The target is an antibiotic biosynthesis monooxygenase from Alphaproteobacteria: MSKHALFLHHRTKPGARDAVQQVWQKHMQPAIEANEGHEVYVYSFGIGPDTICAFQVYGSAEDANAFLKIPAYLAYELEVAPLLDGPPHVEVLRPQWIKGKSFAQPGPVKL

The starting binder is a 66-residue miniprotein: GEEEEEELSEAEKEAYENYFIELIPAALLVRRIYRENPDMSPEELQKIYDKLIKIIDEILEKALNQ

Predicted complex (target, then binder):
Amino acid sequence: MSKHALFLHHRTKPGARDAVQQVWQKHMQPAIEANEGHEVYVYSFGIGPDTICAFQVYGSAEDANAFLKIPAYLAYELEVAPLLDGPPHVEVLRPQWIKGKSFAQPGPVKL
Amino acid sequence: GEEEEEELSEAEKEAYENYFIELIPAALLVRRIYRENPDMSPEELQKIYDKLIKIIDEILEKALNQ
Repeated sequence: MSKHALFLHHRTKPGARDAVQQVWQKHMQPAIEANEGHEVYVYSFGIGPDTICAFQVYGSAEDANAFLKIPAYLAYELEVAPLLDGPPHVEVLRPQWIKGKSFAQPGPVKL
Repeated sequence: GEEEEEELSEAEKEAYENYFIELIPAALLVRRIYRENPDMSPEELQKIYDKLIKIIDEILEKALNQ
């Protein structure tokens, strides 16, 4: 059983990054919180204003496949589509080493 | 019952990795279809995704039976 990871880099339309996060919070965050198949999920704003990265680790390719089939995933993709600037850059990855630590959630950050 | 909980062969590992790789572009294709056809209902778009998933599932099943 090999862990699998997914790296997604999205470009949002100018000014739309907070709206993209709100769509993600609506559909993806609760589904991810409930999903035993996710071992790691990091949702990040890029330092510039128009990029988002999502890095996630699943316990297996089967767990990743199962998550991509849930209704919340397609609902997210459809609602977010008009806010994004083109397709994401996507990498499918096989983690070779992972270090983890308990994390407090980041507080709200506005620039 | 599949034998997924036991140690997988290299061919089986490759089949599952290819399945995962194919699902991502299927979801992105549906998103592109919606962007180009904004009058399509979410129900119609879900049906397209389900058909794509079914095709990819059949490919995986064949690969696992090889």

The site spans a helical stretch of the target from A61 to P82, strand residues H4, L6, V90 and V92, and nearby loop residues such as P88 and R94. The binder's first helix runs along this surface, while its second meets target L68, K69, L74 and L78. All structures and outcomes here are computed rather than measured, with each mutation's effect inferred from how a model rates the predicted interface.

Can you tell whether P42D gains or loses affinity against the starting design? It is predicted to lose affinity. Binder P42, in the second helix, only grazes target L78, and the aspartate candidate cannot be placed reliably. A charge may sit poorly beside that leucine, though so faint a contact explains little.

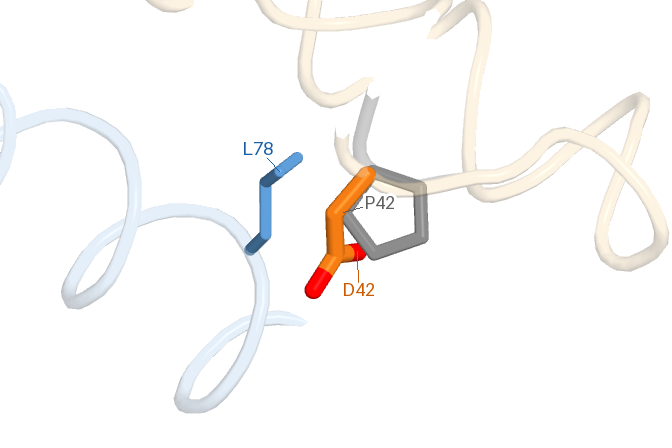
P42D near target L78, with the old side chain in gray, the new one in orange and the target in blue. Each close-up shows one of several predicted models, with close polar atoms joined by dashes; the text counts only contacts that most of the models share.

Up, down or flat: binding after R35K/E36K? Down, in the prediction. In the binder's first helix, R35 brushes target A81 and E36 has no lasting contact. The candidate's position becomes uncertain, which these sparse contacts do not account for.

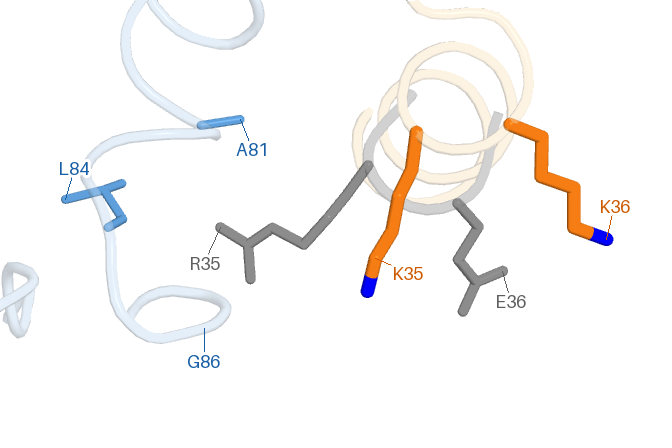
R35K/E36K with target A81, L84 and G86.

Weaker or stronger: the binder with Y16L/Y19T/R35M? Stronger, as modelled. In the first helix, L16 rests against target E62 as the tyrosine did. T19 stays against target N65 but gives up the tyrosine's packing and hydrogen bond with K69. M35 settles onto target A81 and P82, a nonpolar patch that plausibly suits methionine better than arginine.

Elsewhere, binder I24 reaches target L6, and binder R31 gains a hydrogen bond to the backbone of target G86. No single mutation can take the credit, and all three carry forward in what is now the current lead.

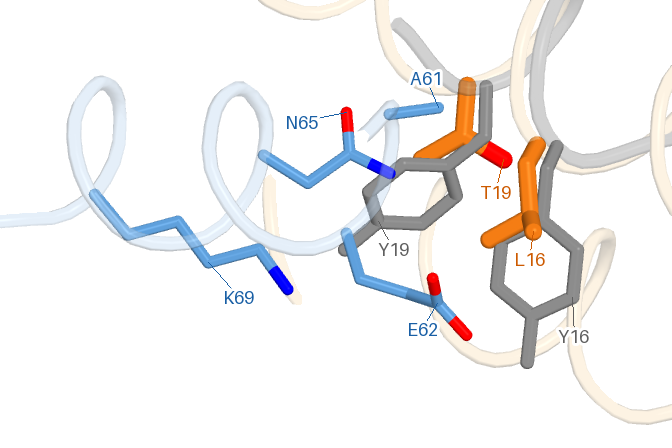
Y16L/Y19T with target A61, E62, N65 and K69.

Should Y34F be avoided? Yes, predicted binding drops sharply. Binder Y34, late in the first helix, lies against target L78. Phenylalanine keeps the ring and drops only the hydroxyl, yet no dependable complex emerges. The hydroxyl has no evident partner on the target, so the contacts leave this loss unexplained.

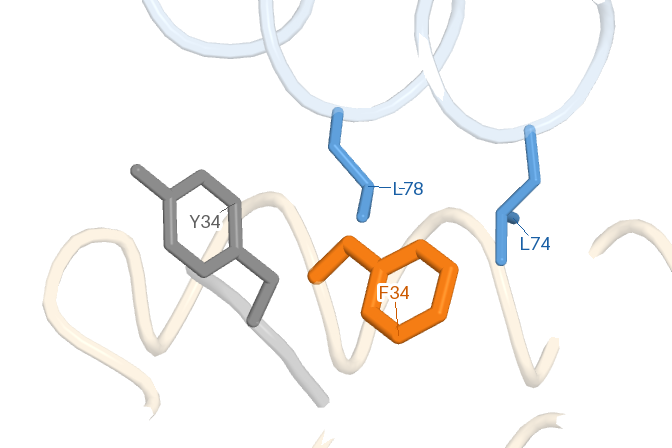
Y34F laid onto the earlier design's pose, with target L74 and L78.

Does L8Q/R31K gain or lose affinity relative to the current lead? It loses a great deal of predicted affinity, and its placement is unclear. Binder L8 is a loop residue with no regular target contact. Binder R31, in the first helix, forms a salt bridge with target E77, touches A81 and hydrogen-bonds to the G86 backbone. Shortening it to lysine is the likelier cause, although this pair cannot establish that.

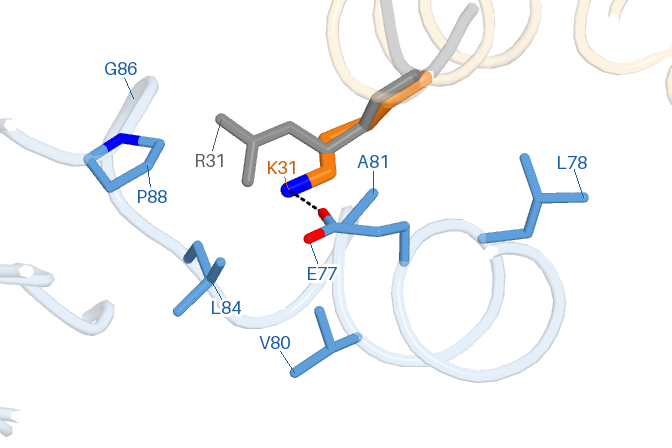
R31K with target residues including E77, A81 and G86.

Does binding go up, go down or stay flat after E17N/L23Y/I53R? It goes far down in the model, with no settled arrangement. Binder E17 hydrogen-bonds to target H4 and pairs with R94, a charge pairing asparagine cannot make. Binder L23 nestles among target N65, L68 and K69, where tyrosine may be too bulky. Binder I53 leans on target K69, which could repel an arginine. Any of these could contribute.

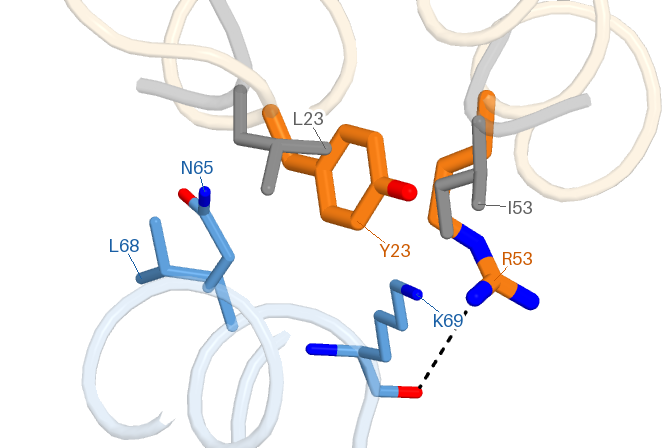
L23Y/I53R with target N65, L68 and K69.

Is the binder weaker or stronger with E6G/D57Y? It is predicted to be much weaker, and the model cannot place it with confidence. Binder E6 sits in a loop with no consistent target contact, while D57 in the second helix forms a salt bridge with target K69. Tyrosine removes that charge, a plausible cost, though the glycine may also matter.

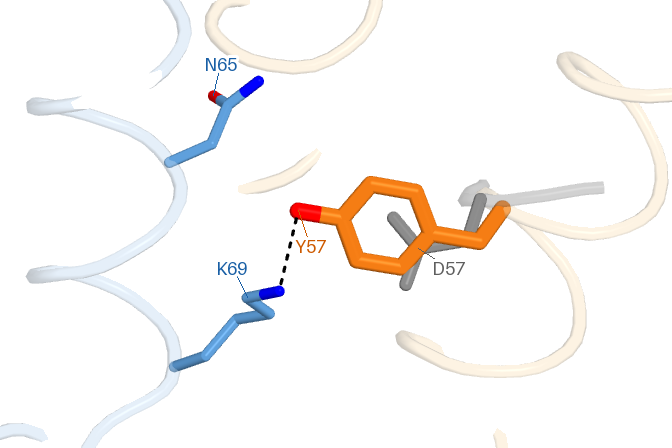
D57Y with target N65 and K69.

Is E6I/E17S/Y49I one to avoid? Yes, computed binding falls steeply and the docking becomes unreliable. Beyond the loop mutation, serine removes the charge that binder E17 offers target R94. Binder Y49, in the second helix, touches target L74 and hydrogen-bonds to the L68 backbone, a bond isoleucine's side chain cannot form. The blame cannot be apportioned.

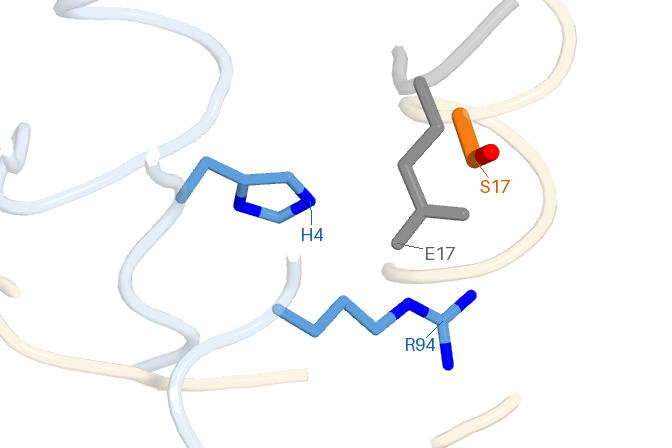
E17S laid onto the earlier design's pose, with target H4 and R94.

Would you expect E17S/V30I to gain or lose affinity? The prediction is a large loss, without a trustworthy complex. Binder V30 touches target L74, and isoleucine adds bulk there, while serine again removes the glutamate facing target H4 and R94. Every candidate lacking E17 has fared badly, which suggests it matters, but each carries other mutations too.

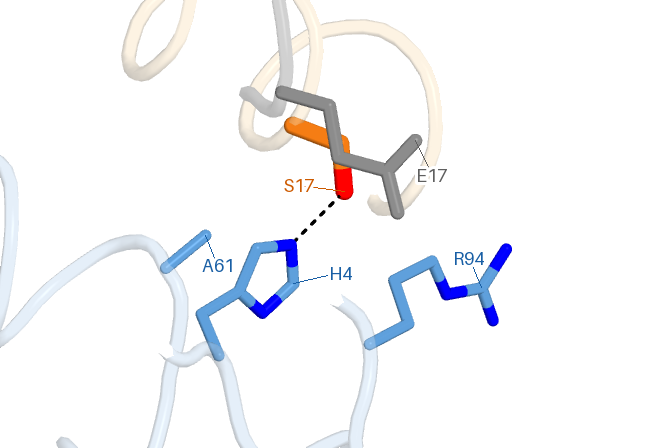
E17S with target H4, A61 and R94.

Up, down or flat: binding after F20T? Far up, by prediction. Binder F20, midway along the first helix, contacts target H4, L6, A64, L68 and V92. Threonine gives up L6, A64 and L68, but keeps the others and the backbone hydrogen bond to target N65, and adds hydrogen bonds to H4 and N65.

Binder L16 also gains a backbone hydrogen bond to target N65, and binder I24 reaches target L68. A small polar side chain seems to satisfy the polar groups here while letting the helix sit more snugly. This candidate becomes the current lead.

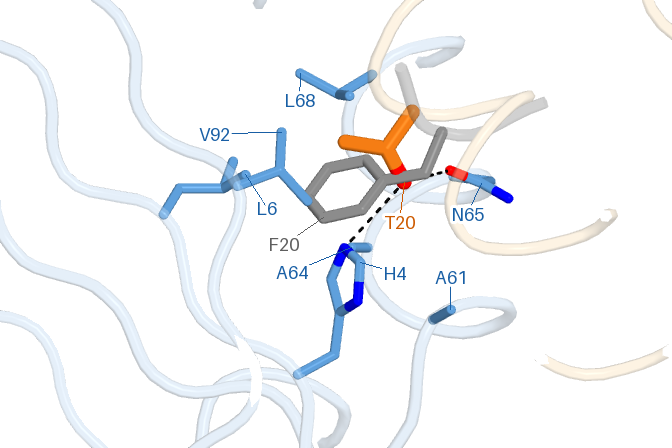
F20T with target residues including H4, L6, N65, L68 and V92.

Weaker or stronger: the binder with R31K alone? Much weaker, as computed. Lysine keeps the salt bridge to target E77 and the contact with A81, but loses arginine's packing against E77 and its hydrogen bond to the G86 backbone. Charge alone is apparently insufficient, and arginine's reach and broad, flat tip probably fit this spot better.

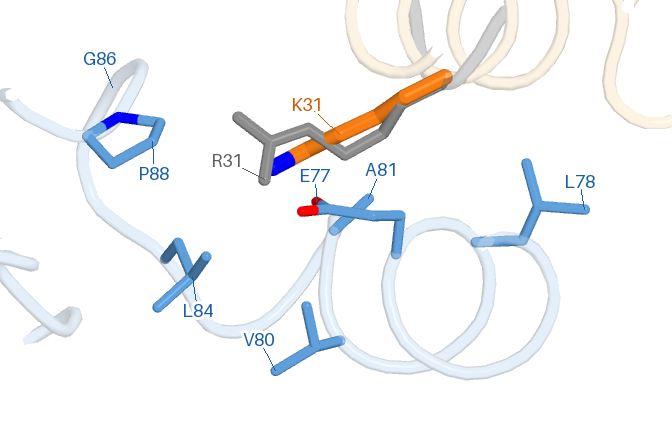
R31K with target residues including E77, A81 and G86.

Should L16Q be avoided? Yes, modelled binding drops. Glutamine keeps leucine's backbone hydrogen bond to target N65 and adds contact with A61 and E62, but binder E10 loses its salt bridge to target R94. That loss may outweigh the local gains, a reminder that a mutation can affect contacts beyond its own.

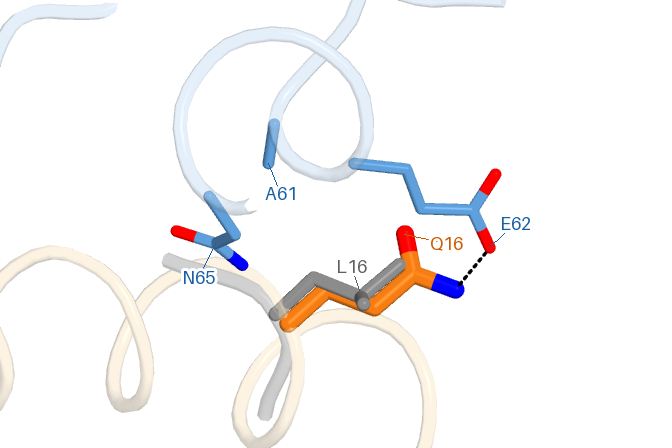
L16Q with target A61, E62 and N65.

Does I21L/L45A gain or lose affinity against the current lead? It gains predicted affinity. In the binder's first helix, L21 touches target V92 as isoleucine did, and in the second, A45 touches target L78 as leucine did. Binder T20 stops packing against target H4, and binder R31 loses its bond to target G86, so that bond is evidently not essential. The contacts do not explain the gain or show which mutation provides it. Both join the current lead.

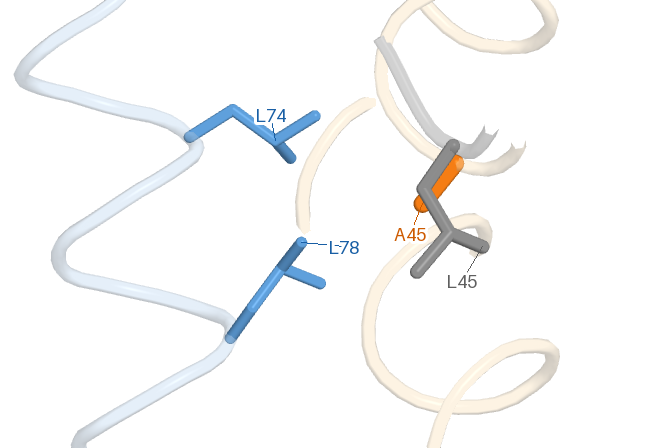
L45A with target L74 and L78.

Up, down or flat: binding after K13M/E14R/L52K? Far down, in the prediction, with no clear docking position. Early in the binder's first helix, K13 skims target S2 and E14 skims target R94, while L52 in the second helix has no stable target contact. E14R puts a positive charge near another, but the other mutations could contribute.

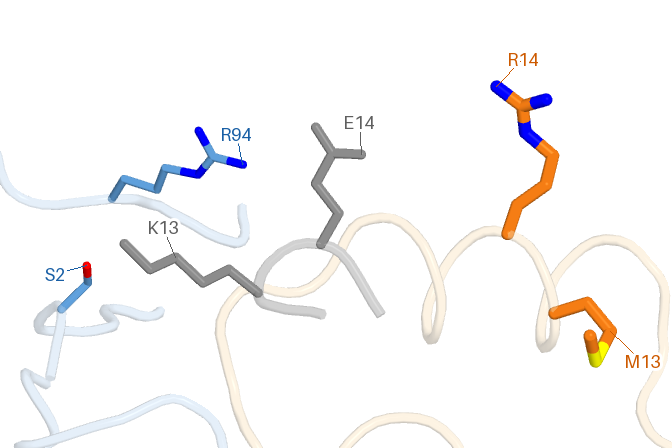
K13M/E14R laid onto the earlier design's pose, with target S2 and R94.

Is the binder weaker or stronger with E14R by itself? Predicted binding is much weaker, and the placement is again uncertain. This mutation is therefore enough to cause a large loss. Although binder E14 hardly meets target R94, its neighbors E10 and E17 pair with that arginine, and reversing a charge in this acidic cluster probably brings repulsion.

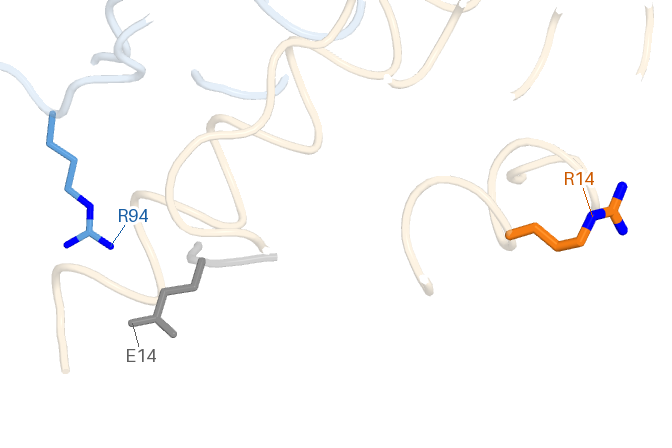
E14R laid onto the earlier design's pose, with target R94.

Should E3I/E14R be avoided? Yes, expected binding falls heavily and no reliable complex forms in the model. Binder E3 lies in the opening loop without a persistent target contact, and isoleucine there does not rescue the charge reversal near target R94.

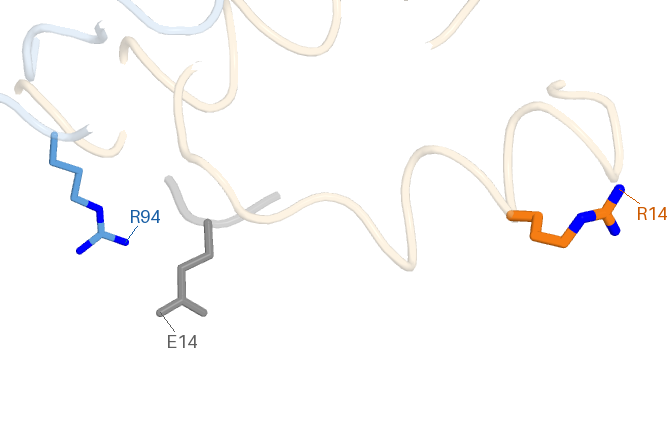
E14R laid onto the earlier design's pose, beside target R94.

The best design carries Y16L/Y19T/F20T/I21L/R35M/L45A and is predicted to bind far better than the start, with a confidently modelled interface: GEEEEEELSEAEKEALENTTLELIPAALLVRRIYMENPDMSPEEAQKIYDKLIKIIDEILEKALNQ

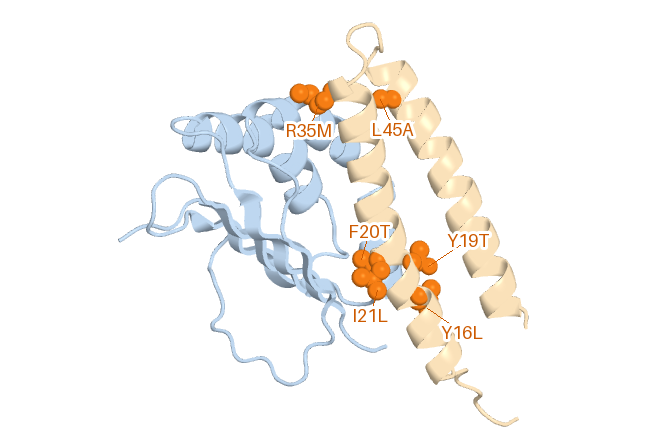
The final complex, with the target in pale blue, the binder in pale orange and the side chains that differ from the start as orange spheres.

For this target, the predictions favor a first helix with glutamates at binder positions 10, 14 and 17 near target R94, a small hydrogen-bonding threonine at 20 between target H4 and N65, and arginine at 31 facing target E77. Nonpolar binder residues fill in around them: L16 by target E62, L21 on V92, L23 and I24 around L68, and M35 on A81 and P82. Binder Y34 covers target L78. In the second helix, the favored design keeps Y49 bonded to the target's L68 backbone and I53 and D57 beside its K69, though none of these three is tested alone.

The predictions argue against a positive charge at binder position 14, glutamine at 16, a bulky phenylalanine at 20 and aspartate at 42. They also disfavor R31K and Y34F, however conservative those mutations look.